# Shaping a minibinder against a Rhizobiaceae substrate-binding protein

An arginine, with a long aliphatic stem and a charged tip, stands out from a strand of our target, a substrate binding domain-containing protein from Rhizobiaceae.

Target sequence: MHTALAALEEAEEAASSASGELKGSIRVAAPVSFAVHCLAPAVGQFLERHPDVSLSIDTDDRMVDLVRGGFDLAIRIAQLPDSSLIARRLVTVRHACVASPALLEHLGTPQKPDDLSRFPGVVYSNREEASYWKFANDVVPSVNTRLDFANGDAVREAAIAGLGVAMLPTFIVHDAVRSGALSIVLAKHMRPPIAMYAVHPSTRHQSARARAFIDFLVDKFRGDPPWDRGLFSDGTADELSI

Starting minibinder, 76 residues: EFRLYRDGNSVIFEDEGSNTFVELFAVRDAEGEYDVNIEVYRRVDDGDEFILQRAEDLAFSSVEEILEYAEALLSR

The two are predicted to dock like this:
Amino acid sequence: MHTALAALEEAEEAASSASGELKGSIRVAAPVSFAVHCLAPAVGQFLERHPDVSLSIDTDDRMVDLVRGGFDLAIRIAQLPDSSLIARRLVTVRHACVASPALLEHLGTPQKPDDLSRFPGVVYSNREEASYWKFANDVVPSVNTRLDFANGDAVREAAIAGLGVAMLPTFIVHDAVRSGALSIVLAKHMRPPIAMYAVHPSTRHQSARARAFIDFLVDKFRGDPPWDRGLFSDGTADELSI
Amino acid sequence: EFRLYRDGNSVIFEDEGSNTFVELFAVRDAEGEYDVNIEVYRRVDDGDEFILQRAEDLAFSSVEEILEYAEALLSR
């Protein structure tokens, strides 16, 4: 039964390759905020190129089982917890420590990471690791959790409302920073950027349509992330240049 | 034989003929120390896909120390 299904899938892929057209559905797991800010605006170009392909993007910030969930790929921000996953690098992810101007007027601007102990924190509860708040030189400040959310966009909105300091990927906060609703603090103390990956199980051949979608995302996000352009007007920690 | 090159916002360090490579993201802080995210990958088949083998966040005093560490990882 399993062998017969695999043979049928191989026949369908061979027919698609012979015709030069991609067909079928692609099931993708992705972080909610990345899907909102980055994927949804971008995928229309891919679907226009491949009119017989459909995308189903499941947006859950929790870890998913790719095999049991029937996903063709998952998009994940760092932390590849299972070495049986095959990865393709998509984009550099920078984080920013942010607070509303009103909060900073009230409590002062932190000058070093350990000053964050004097601030209320708005915490992203799906990123429970102490290392999520890590700054350069392995500094991990104590954060006084005032409120937490399982969603990064909700964390952003609470920070805008002045409820605390937040640590968030720049693709979530860049518009609020540009508009002045949030200010970046401690920019020169930030840790190195991390990567976002497309991952799929090593136990399954990647379909031509899934490969084409991953190639599209790699090309779309090549180079510096567009949401970071001009974002750090006060500078940040110097990234290695060789 | 080792190669060092930039790939986007990271630096790749690899041994020619090996299916293992190191990817480095580093910042230099105000005190001149380097905070480095180090990832070791193994290429799958012909090399455009890979599996993460190891990931570390470490501090170093110089670029030379970073590269010596990366060489040691590839020699394992």
């Amino acid at each position: 039964m399993h062998t017969a299904l695999a043979a049928l899938e191989e026949a369908e892929e061979a027919a698609s390759s012979a015709s030069g057209e991609l067909k079928g559905s692609i099931r993708v797991a992705a972080p909610v905020s990345f899907a909102v800010h980055c994927l949804a605006p971008a995928v229309g170009q891919f679907l226009e190129r491949h009119p017989d392909v459909s995308l189903s993007i499941d947006t859950d910030d929790r870890m998913v089982d790719l095999v049991r969930g029937g996903f063709d790929l998952a998009i994940r921000i760092a932390q590849l917890p299972d070495s049986s996953l095959i990865a393709r690098r998509l984009v550099t992810v920078r984080h920013a420590c942010v607070a509303s101007p009103a909060l900073l007027e009230h409590l002062g601007t932190p000058q070093k990471p350990d000053d964050l102990s004097r601030f209320p924190g708005v915490v992203y509860s799906n990123r429970e690791e102490a290392s999520y708040w890590k700054f350069a030189n392995d500094v991990v400040p104590s954060v006084n959790t005032r409120l937490d959310f399982a969603n990064g966009d909700a964390v952003r909105e609470a920070a805008i409302a002045g409820l605390g300091v937040a640590m968030l990927p720049t693709f979530i906060v860049h518009d609020a920073v540009r508009s002045g609703a949030l200010s970046i603090v401690l920019a020169k103390h930030m840790r190195p950027p991390i990567a976002m990956y497309a991952v799929h199980p090593s136990t399954r051949h990647q379909s031509a349509r899934a490969r084409a979608f991953i190639d599209f995302l790699v090309d779309k996000f090549r180079g510096d992330p567009p949401w970071d352009r001009g974002l750090f007007s006060d500078g940040t920690a110097d990234e290695l240049s060789i | 034989e080792f190669r060092l090159y930039r790939d986007g916002n990271s630096v790749i360090f690899e041994d020619e003929g090996s299916n293992t490579f190191v990817e480095l993201f580093a910042v230099r802080d105000a005190e001149g120390e380097y905070d480095v995210n180090i990832e070791v990958y193994r290429r799958v088949d012909d090399g455009d896909e890979f599996i993460l083998q190891r990931a570390e966040d470490l501090a170093f005093s110089s670029v030379e120390e970073i590269l010596e560490y990366a060489e040691a990882l590839l020699s394992r």

That arginine is the target's R89. Each mutant is built on the incumbent, the best design so far, and compared with it. All structures and effects come from computational prediction, and none has been confirmed by experiment.

## E33D/I51R

The starting design has no reliable placement on the target, so binder E33 and I51, on strands 4 and 5, have no assignable partners. Shortening the acid and swapping the isoleucine for arginine is predicted to impair binding. The mutant's placement is also uncertain, leaving no contacts to explain why.

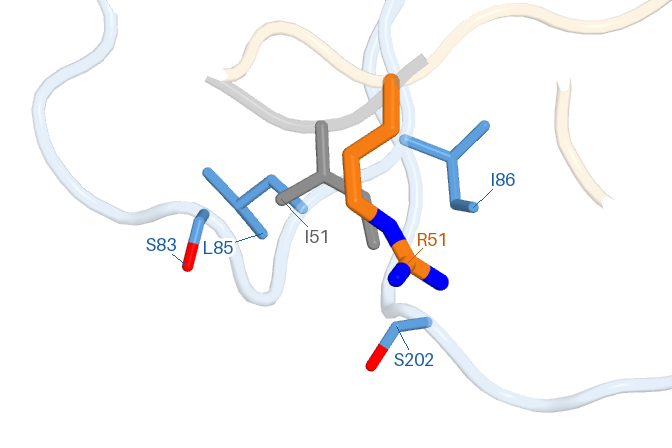
I51R near target S83, L85 and I86, with the old side chain gray, the new one orange and target residues blue. These views use one predicted model apiece and draw its polar contacts as dashes; the text goes by what most predictions agree on, which may be fewer bonds.

## N9T/V27Y

Threonine replaces the binder's loop residue N9, and tyrosine replaces V27 on strand 3, neither with known contacts. Predicted affinity decreases, and no dependable binding mode emerges.

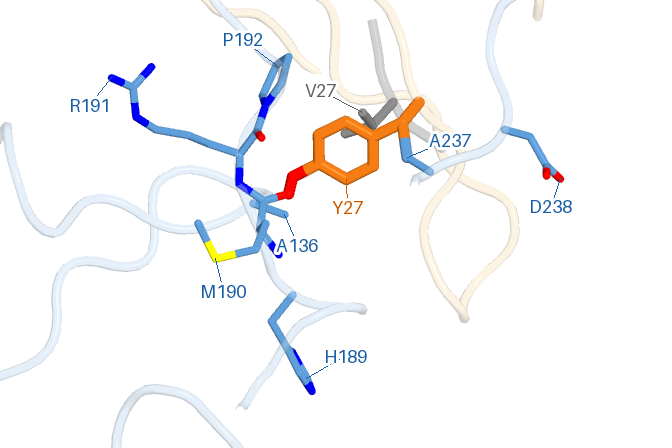
V27Y near target A136, R191, P192 and D238.

## V27K/L52Y

Binder V27 now takes a positive charge, while L52 on strand 5 becomes aromatic. The pair is predicted to be harmful. With the complex still undefined, neither substitution can be singled out.

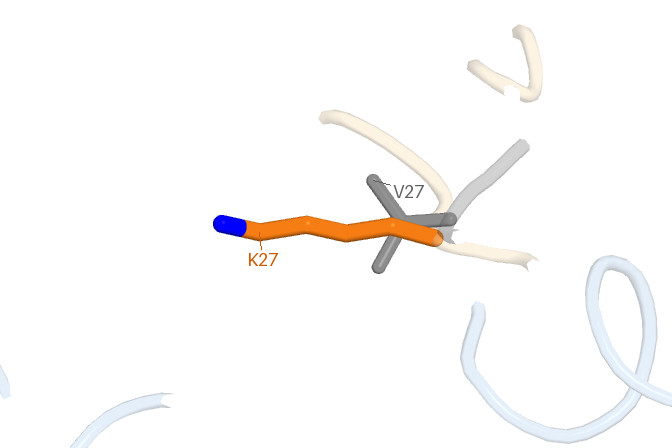
V27K, with the old binder laid onto the new pose and no target residue close enough to draw.

## E23L

On binder strand 3, leucine replaces a glutamate whose partners are unknown. This is predicted to impair binding. The docking remains unresolved, and the starting design is still the incumbent.

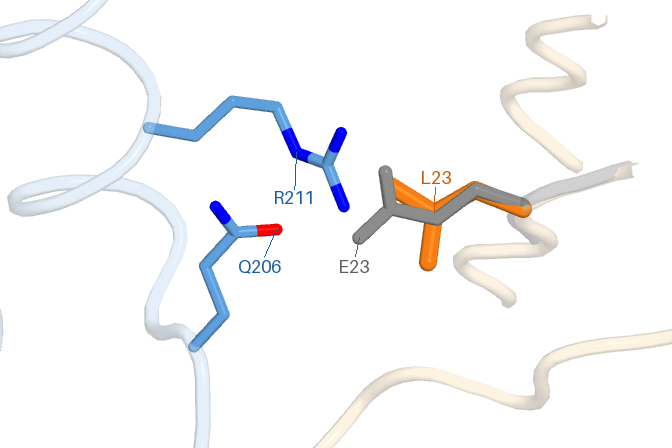
E23L near target Q206 and R211, with the old binder laid onto the new pose.

## N9P/D57V

The binder's N9 becomes proline, and D57 on strand 5 becomes valine, again with no prior contacts to go on. Predicted affinity increases, and this mutant becomes the incumbent.

We now have an interface to inspect: binder P9 rests against target T92, and binder V57 against target P192. Proline may stiffen the loop, and valine probably suits a nonpolar ring better than aspartate does, but their contributions cannot be separated.

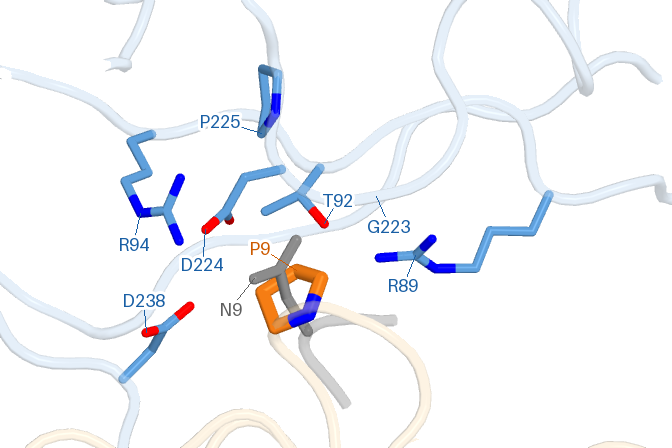
N9P near target R89, T92 and D224.

## F25R

Binder F25, on strand 3, lies against target R89, T92 and P193. Replacing it with arginine is predicted to be harmless but no real gain, so the incumbent stays.

R25 contacts target P193 and I194 and hydrogen-bonds to the P193 backbone, while binder N37 loses its own bond to that backbone. Such exchanges, here and elsewhere, may roughly cancel.

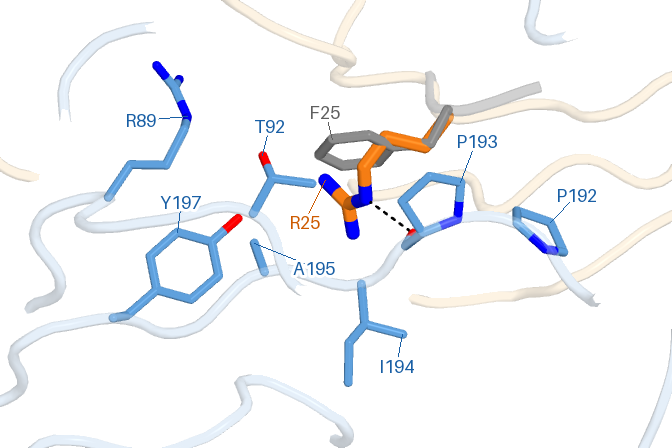
F25R among target R89, T92, P193 and I194.

## F25L/D35S

The same phenylalanine becomes leucine, and serine replaces binder D35, which touches target A136 and P192 and hydrogen-bonds to the N137 backbone. The pair is predicted to improve binding, and both substitutions are carried forward.

L25 sits against target P193 and I194, while S35 keeps only A136. Elsewhere, binder S10 gains a hydrogen bond to target R89. Leucine may fit the nonpolar patch better, though removing the acid could matter as much.

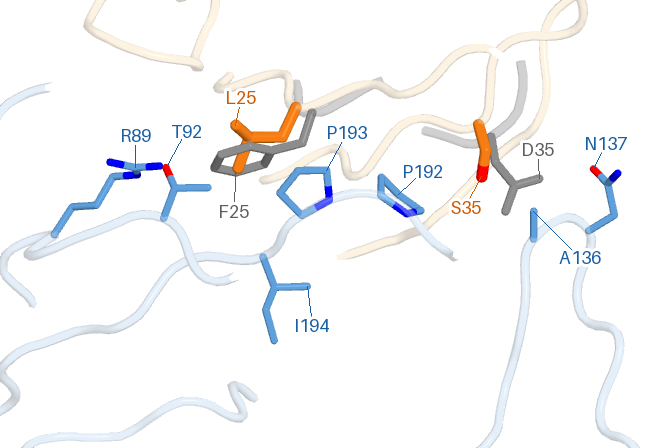
F25L/D35S with target A136, N137, P193 and I194.

## I66Y

Binder I66, on the helix, only grazes target L240. With tyrosine there, predicted affinity decreases sharply.

Y66 makes fuller contact with L240, but binder L24, A26 and Y34 all lose theirs. The large ring seems to displace a leucine that several residues hold together.

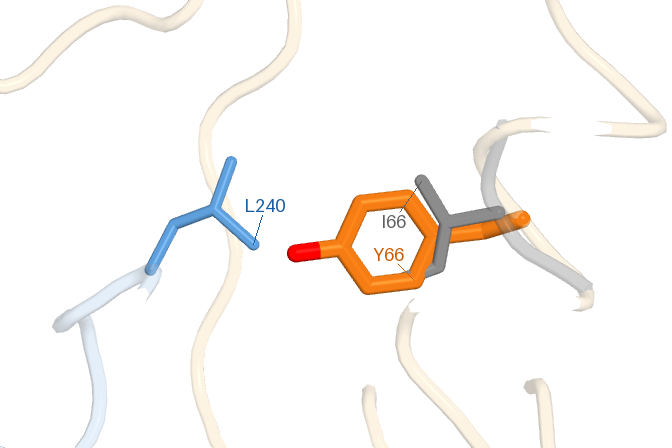
I66Y beside target L240.

## P9Y

Binder P9 leans on target T92 and D224. Substituting tyrosine is predicted to be harmful.

Y9 keeps T92, loses D224 and reaches target R94, P225 and E239. The wider reach does not pay, perhaps because proline's restraint on the loop is worth more.

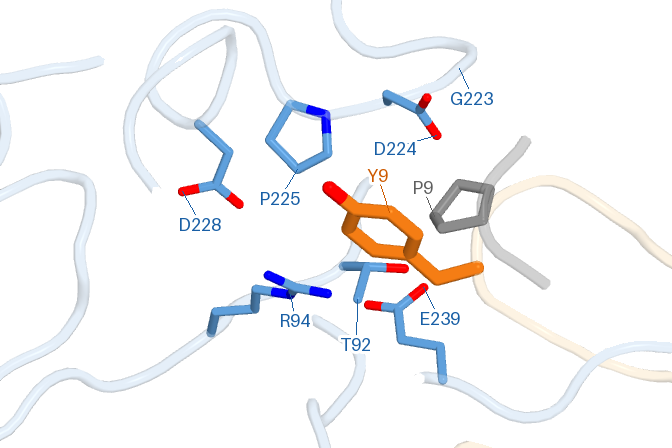
P9Y among target T92, R94, D224, P225 and E239.

## Y5H

Y5, on the binder's first strand, makes glancing contact with target I242. Histidine in its place is predicted to impair binding.

H5 has no consistent target partner. So marginal a contact explains little, and the tyrosine may instead support the binder's own fold.

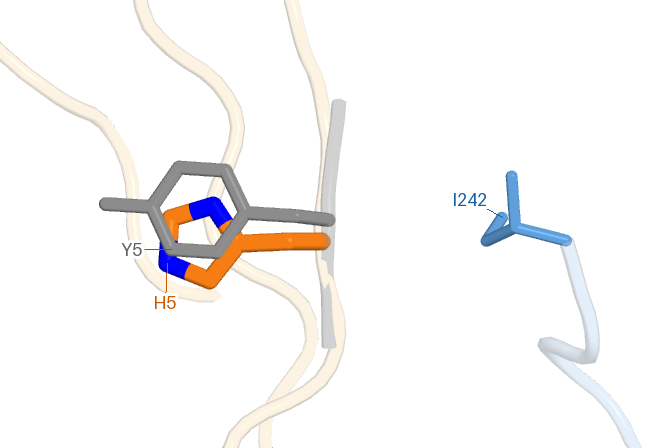
Y5H near target I242.

## F50I

Binder F50, on strand 5, meets target A87 through a hydrogen bond between their backbones. Changing it to isoleucine is predicted to be helpful, giving a new incumbent.

I50 retains that bond and adds packing against target A87 and Y197, although binder D48 loses a backbone hydrogen bond to target R88. A β-branched side chain favors strand geometry, which plausibly suits this pairing.

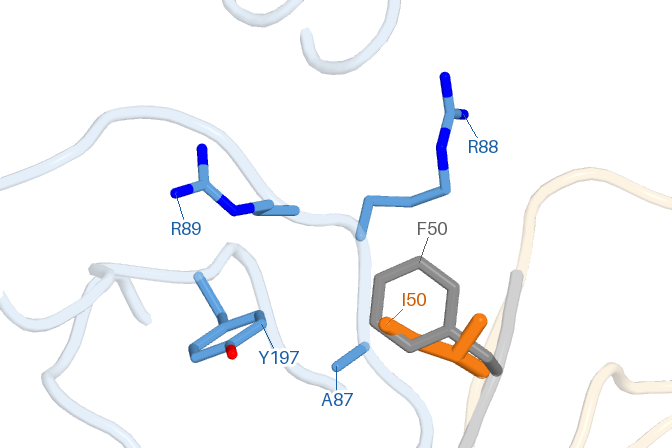
F50I beside target A87, R88, R89 and Y197.

## E49Q

The binder's loop residue E49 lies across target I86 and R88 and hydrogen-bonds to H200. When its acid becomes an amide, predicted affinity decreases.

Q49 preserves the packing but bonds to target Q206 instead, and binder D48 loses its salt bridge with target R88. The negative charge may help position this loop against the arginine.

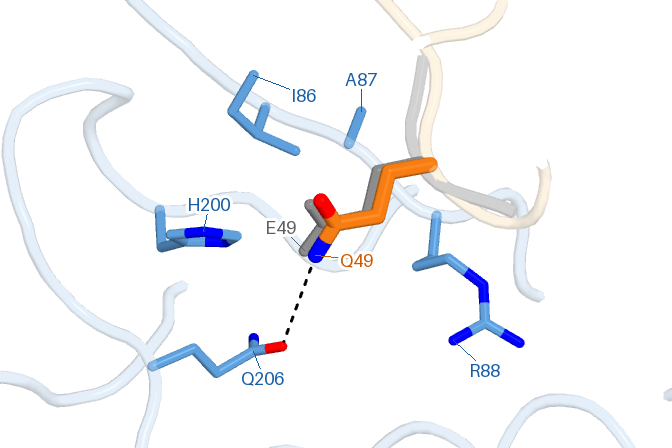
E49Q with target I86, R88, H200 and Q206.

## A26P/D48G

Proline replaces binder A26, which touches target L240, and glycine replaces binder D48, the salt-bridge partner of target R88. Together they are predicted to impair binding.

P26 still meets L240, but G48 offers R88 only a backbone hydrogen bond. Either the missing acid or a proline disrupting strand 3 could be responsible.

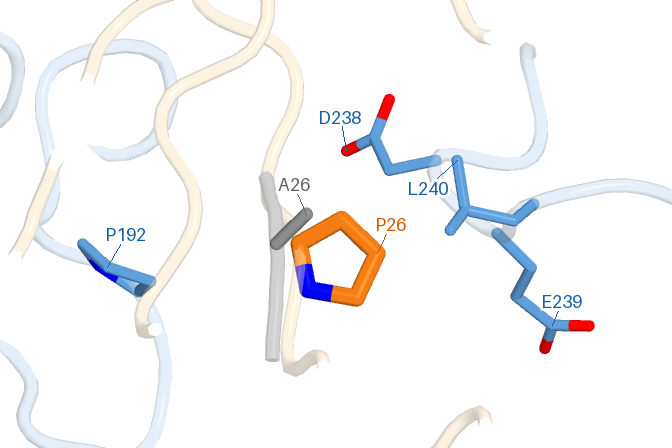
A26P near target P192, D238, E239 and L240.

## L25Y/E33F

Binder L25, against target P193 and I194, becomes tyrosine, and binder E33, against target N137, becomes phenylalanine. The combination is predicted to be very harmful.

Y25 trades I194 for target T92, resembling the earlier phenylalanine, and F33 scarcely reaches N137. A ring may fit position 25 poorly, but this mutant does not isolate that effect.

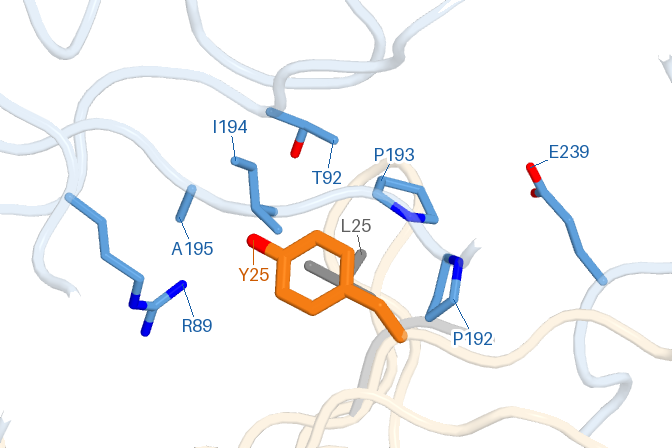
L25Y among target T92, P193 and I194.

## S10Y/I50Y

Tyrosines replace binder S10, which hydrogen-bonds to target R89, and binder I50, which contacts target A87 and Y197. Predicted affinity decreases steeply.

Both rings press against R89. Y50 keeps the backbone bond to A87 but leaves Y197, binder V57 loses target P192, and binder D48 comes close to the like-charged target D215. The added bulk probably shifts the binder, outweighing its new contacts.

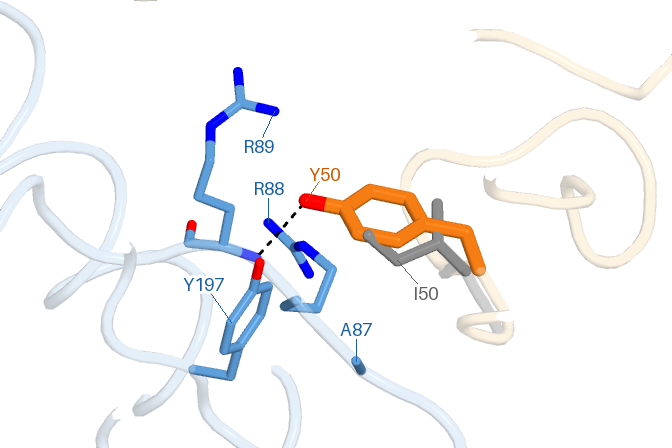
I50Y beside target A87, R88, R89 and Y197.

## A55E

Binder A55, on strand 5, has no persistent contact with the target. Glutamate here is predicted to improve binding, and the mutant becomes the incumbent.

E55 itself only brushes target A78 and I194. Elsewhere, binder E39 forms a salt bridge with target R89 and binder L52 settles on target L80, while some contacts lapse, including the bond from binder S10 to R89. The benefit therefore looks indirect.

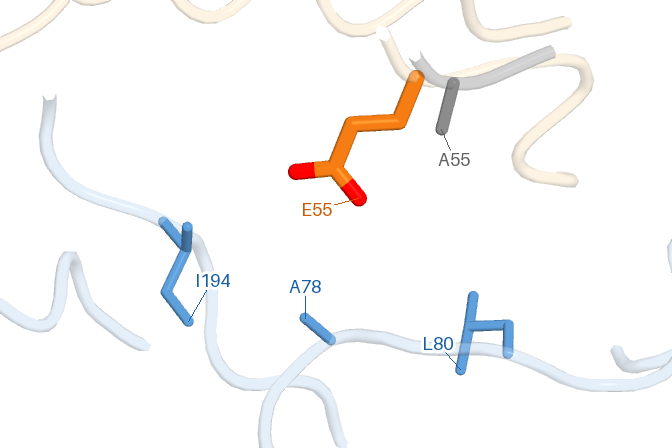
A55E near target A78, L80 and I194.

## L52V

Binder L52, now resting on target L80, is shortened to valine. This is predicted to impair binding severely.

V52 makes no lasting target contact. The binder also loses the E39 salt bridge to R89, the E49 bond to H200 and the I50 backbone bond to A87. Leucine's reach may anchor this whole edge of the sheet.

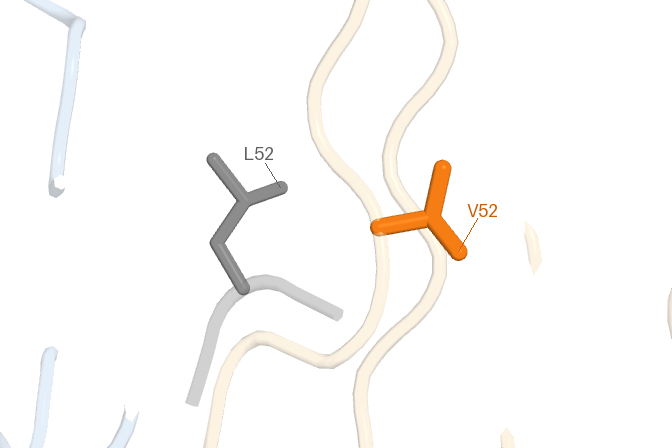
L52V, with the old binder laid onto the new pose and no target residue near enough to show.

## The design with N9P/F25L/D35S/F50I/A55E/D57V

The best design is the A55E mutant, which carries all six retained substitutions. Its predicted binding is far better than the start's, and its interface is modelled with confidence.

Final sequence: EFRLYRDGPSVIFEDEGSNTFVELLAVRDAEGEYSVNIEVYRRVDDGDEIILQREEVLAFSSVEEILEYAEALLSR

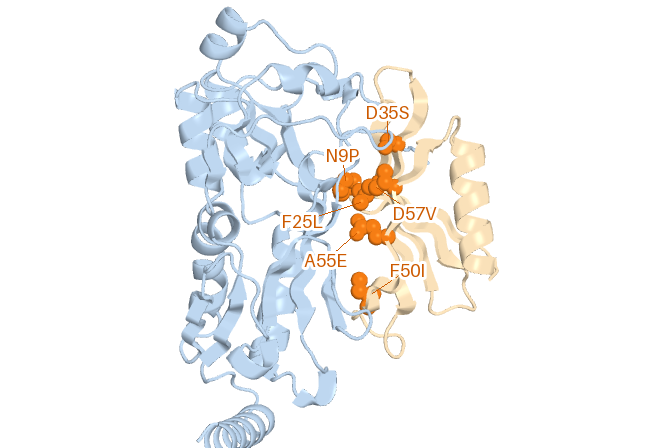
The final complex, with the target pale blue, the binder pale orange and side chains that differ from the start as orange spheres.

## What this target wants

The predictions favor a binder strand that bonds to the backbone of target A87, with isoleucine at binder position 50 and a leucine at 52 long enough to reach target L80. Acids suit the surroundings: binder E23 and E39 pair with target R89, while binder D48 and E49 lie against target R88, with E49 also bonding to target H200. Glutamate at binder position 55 appears to help indirectly.

Elsewhere the predictions favor compact nonpolar side chains. Binder P9 meets target T92, and binder L25 and V57 cover target P193 and P192, although each arrives in a double substitution. Binder V11, L24, V63 and I66 share target L240.

The changes to avoid are shortening binder L52, neutralizing E49, replacing Y5 with histidine, and putting tyrosine at 9 or 66. Tyrosines at 10, 25 and 50 are also suspect, on the weaker evidence of double mutants. Against this target, a larger side chain can add local contacts and still lower predicted affinity.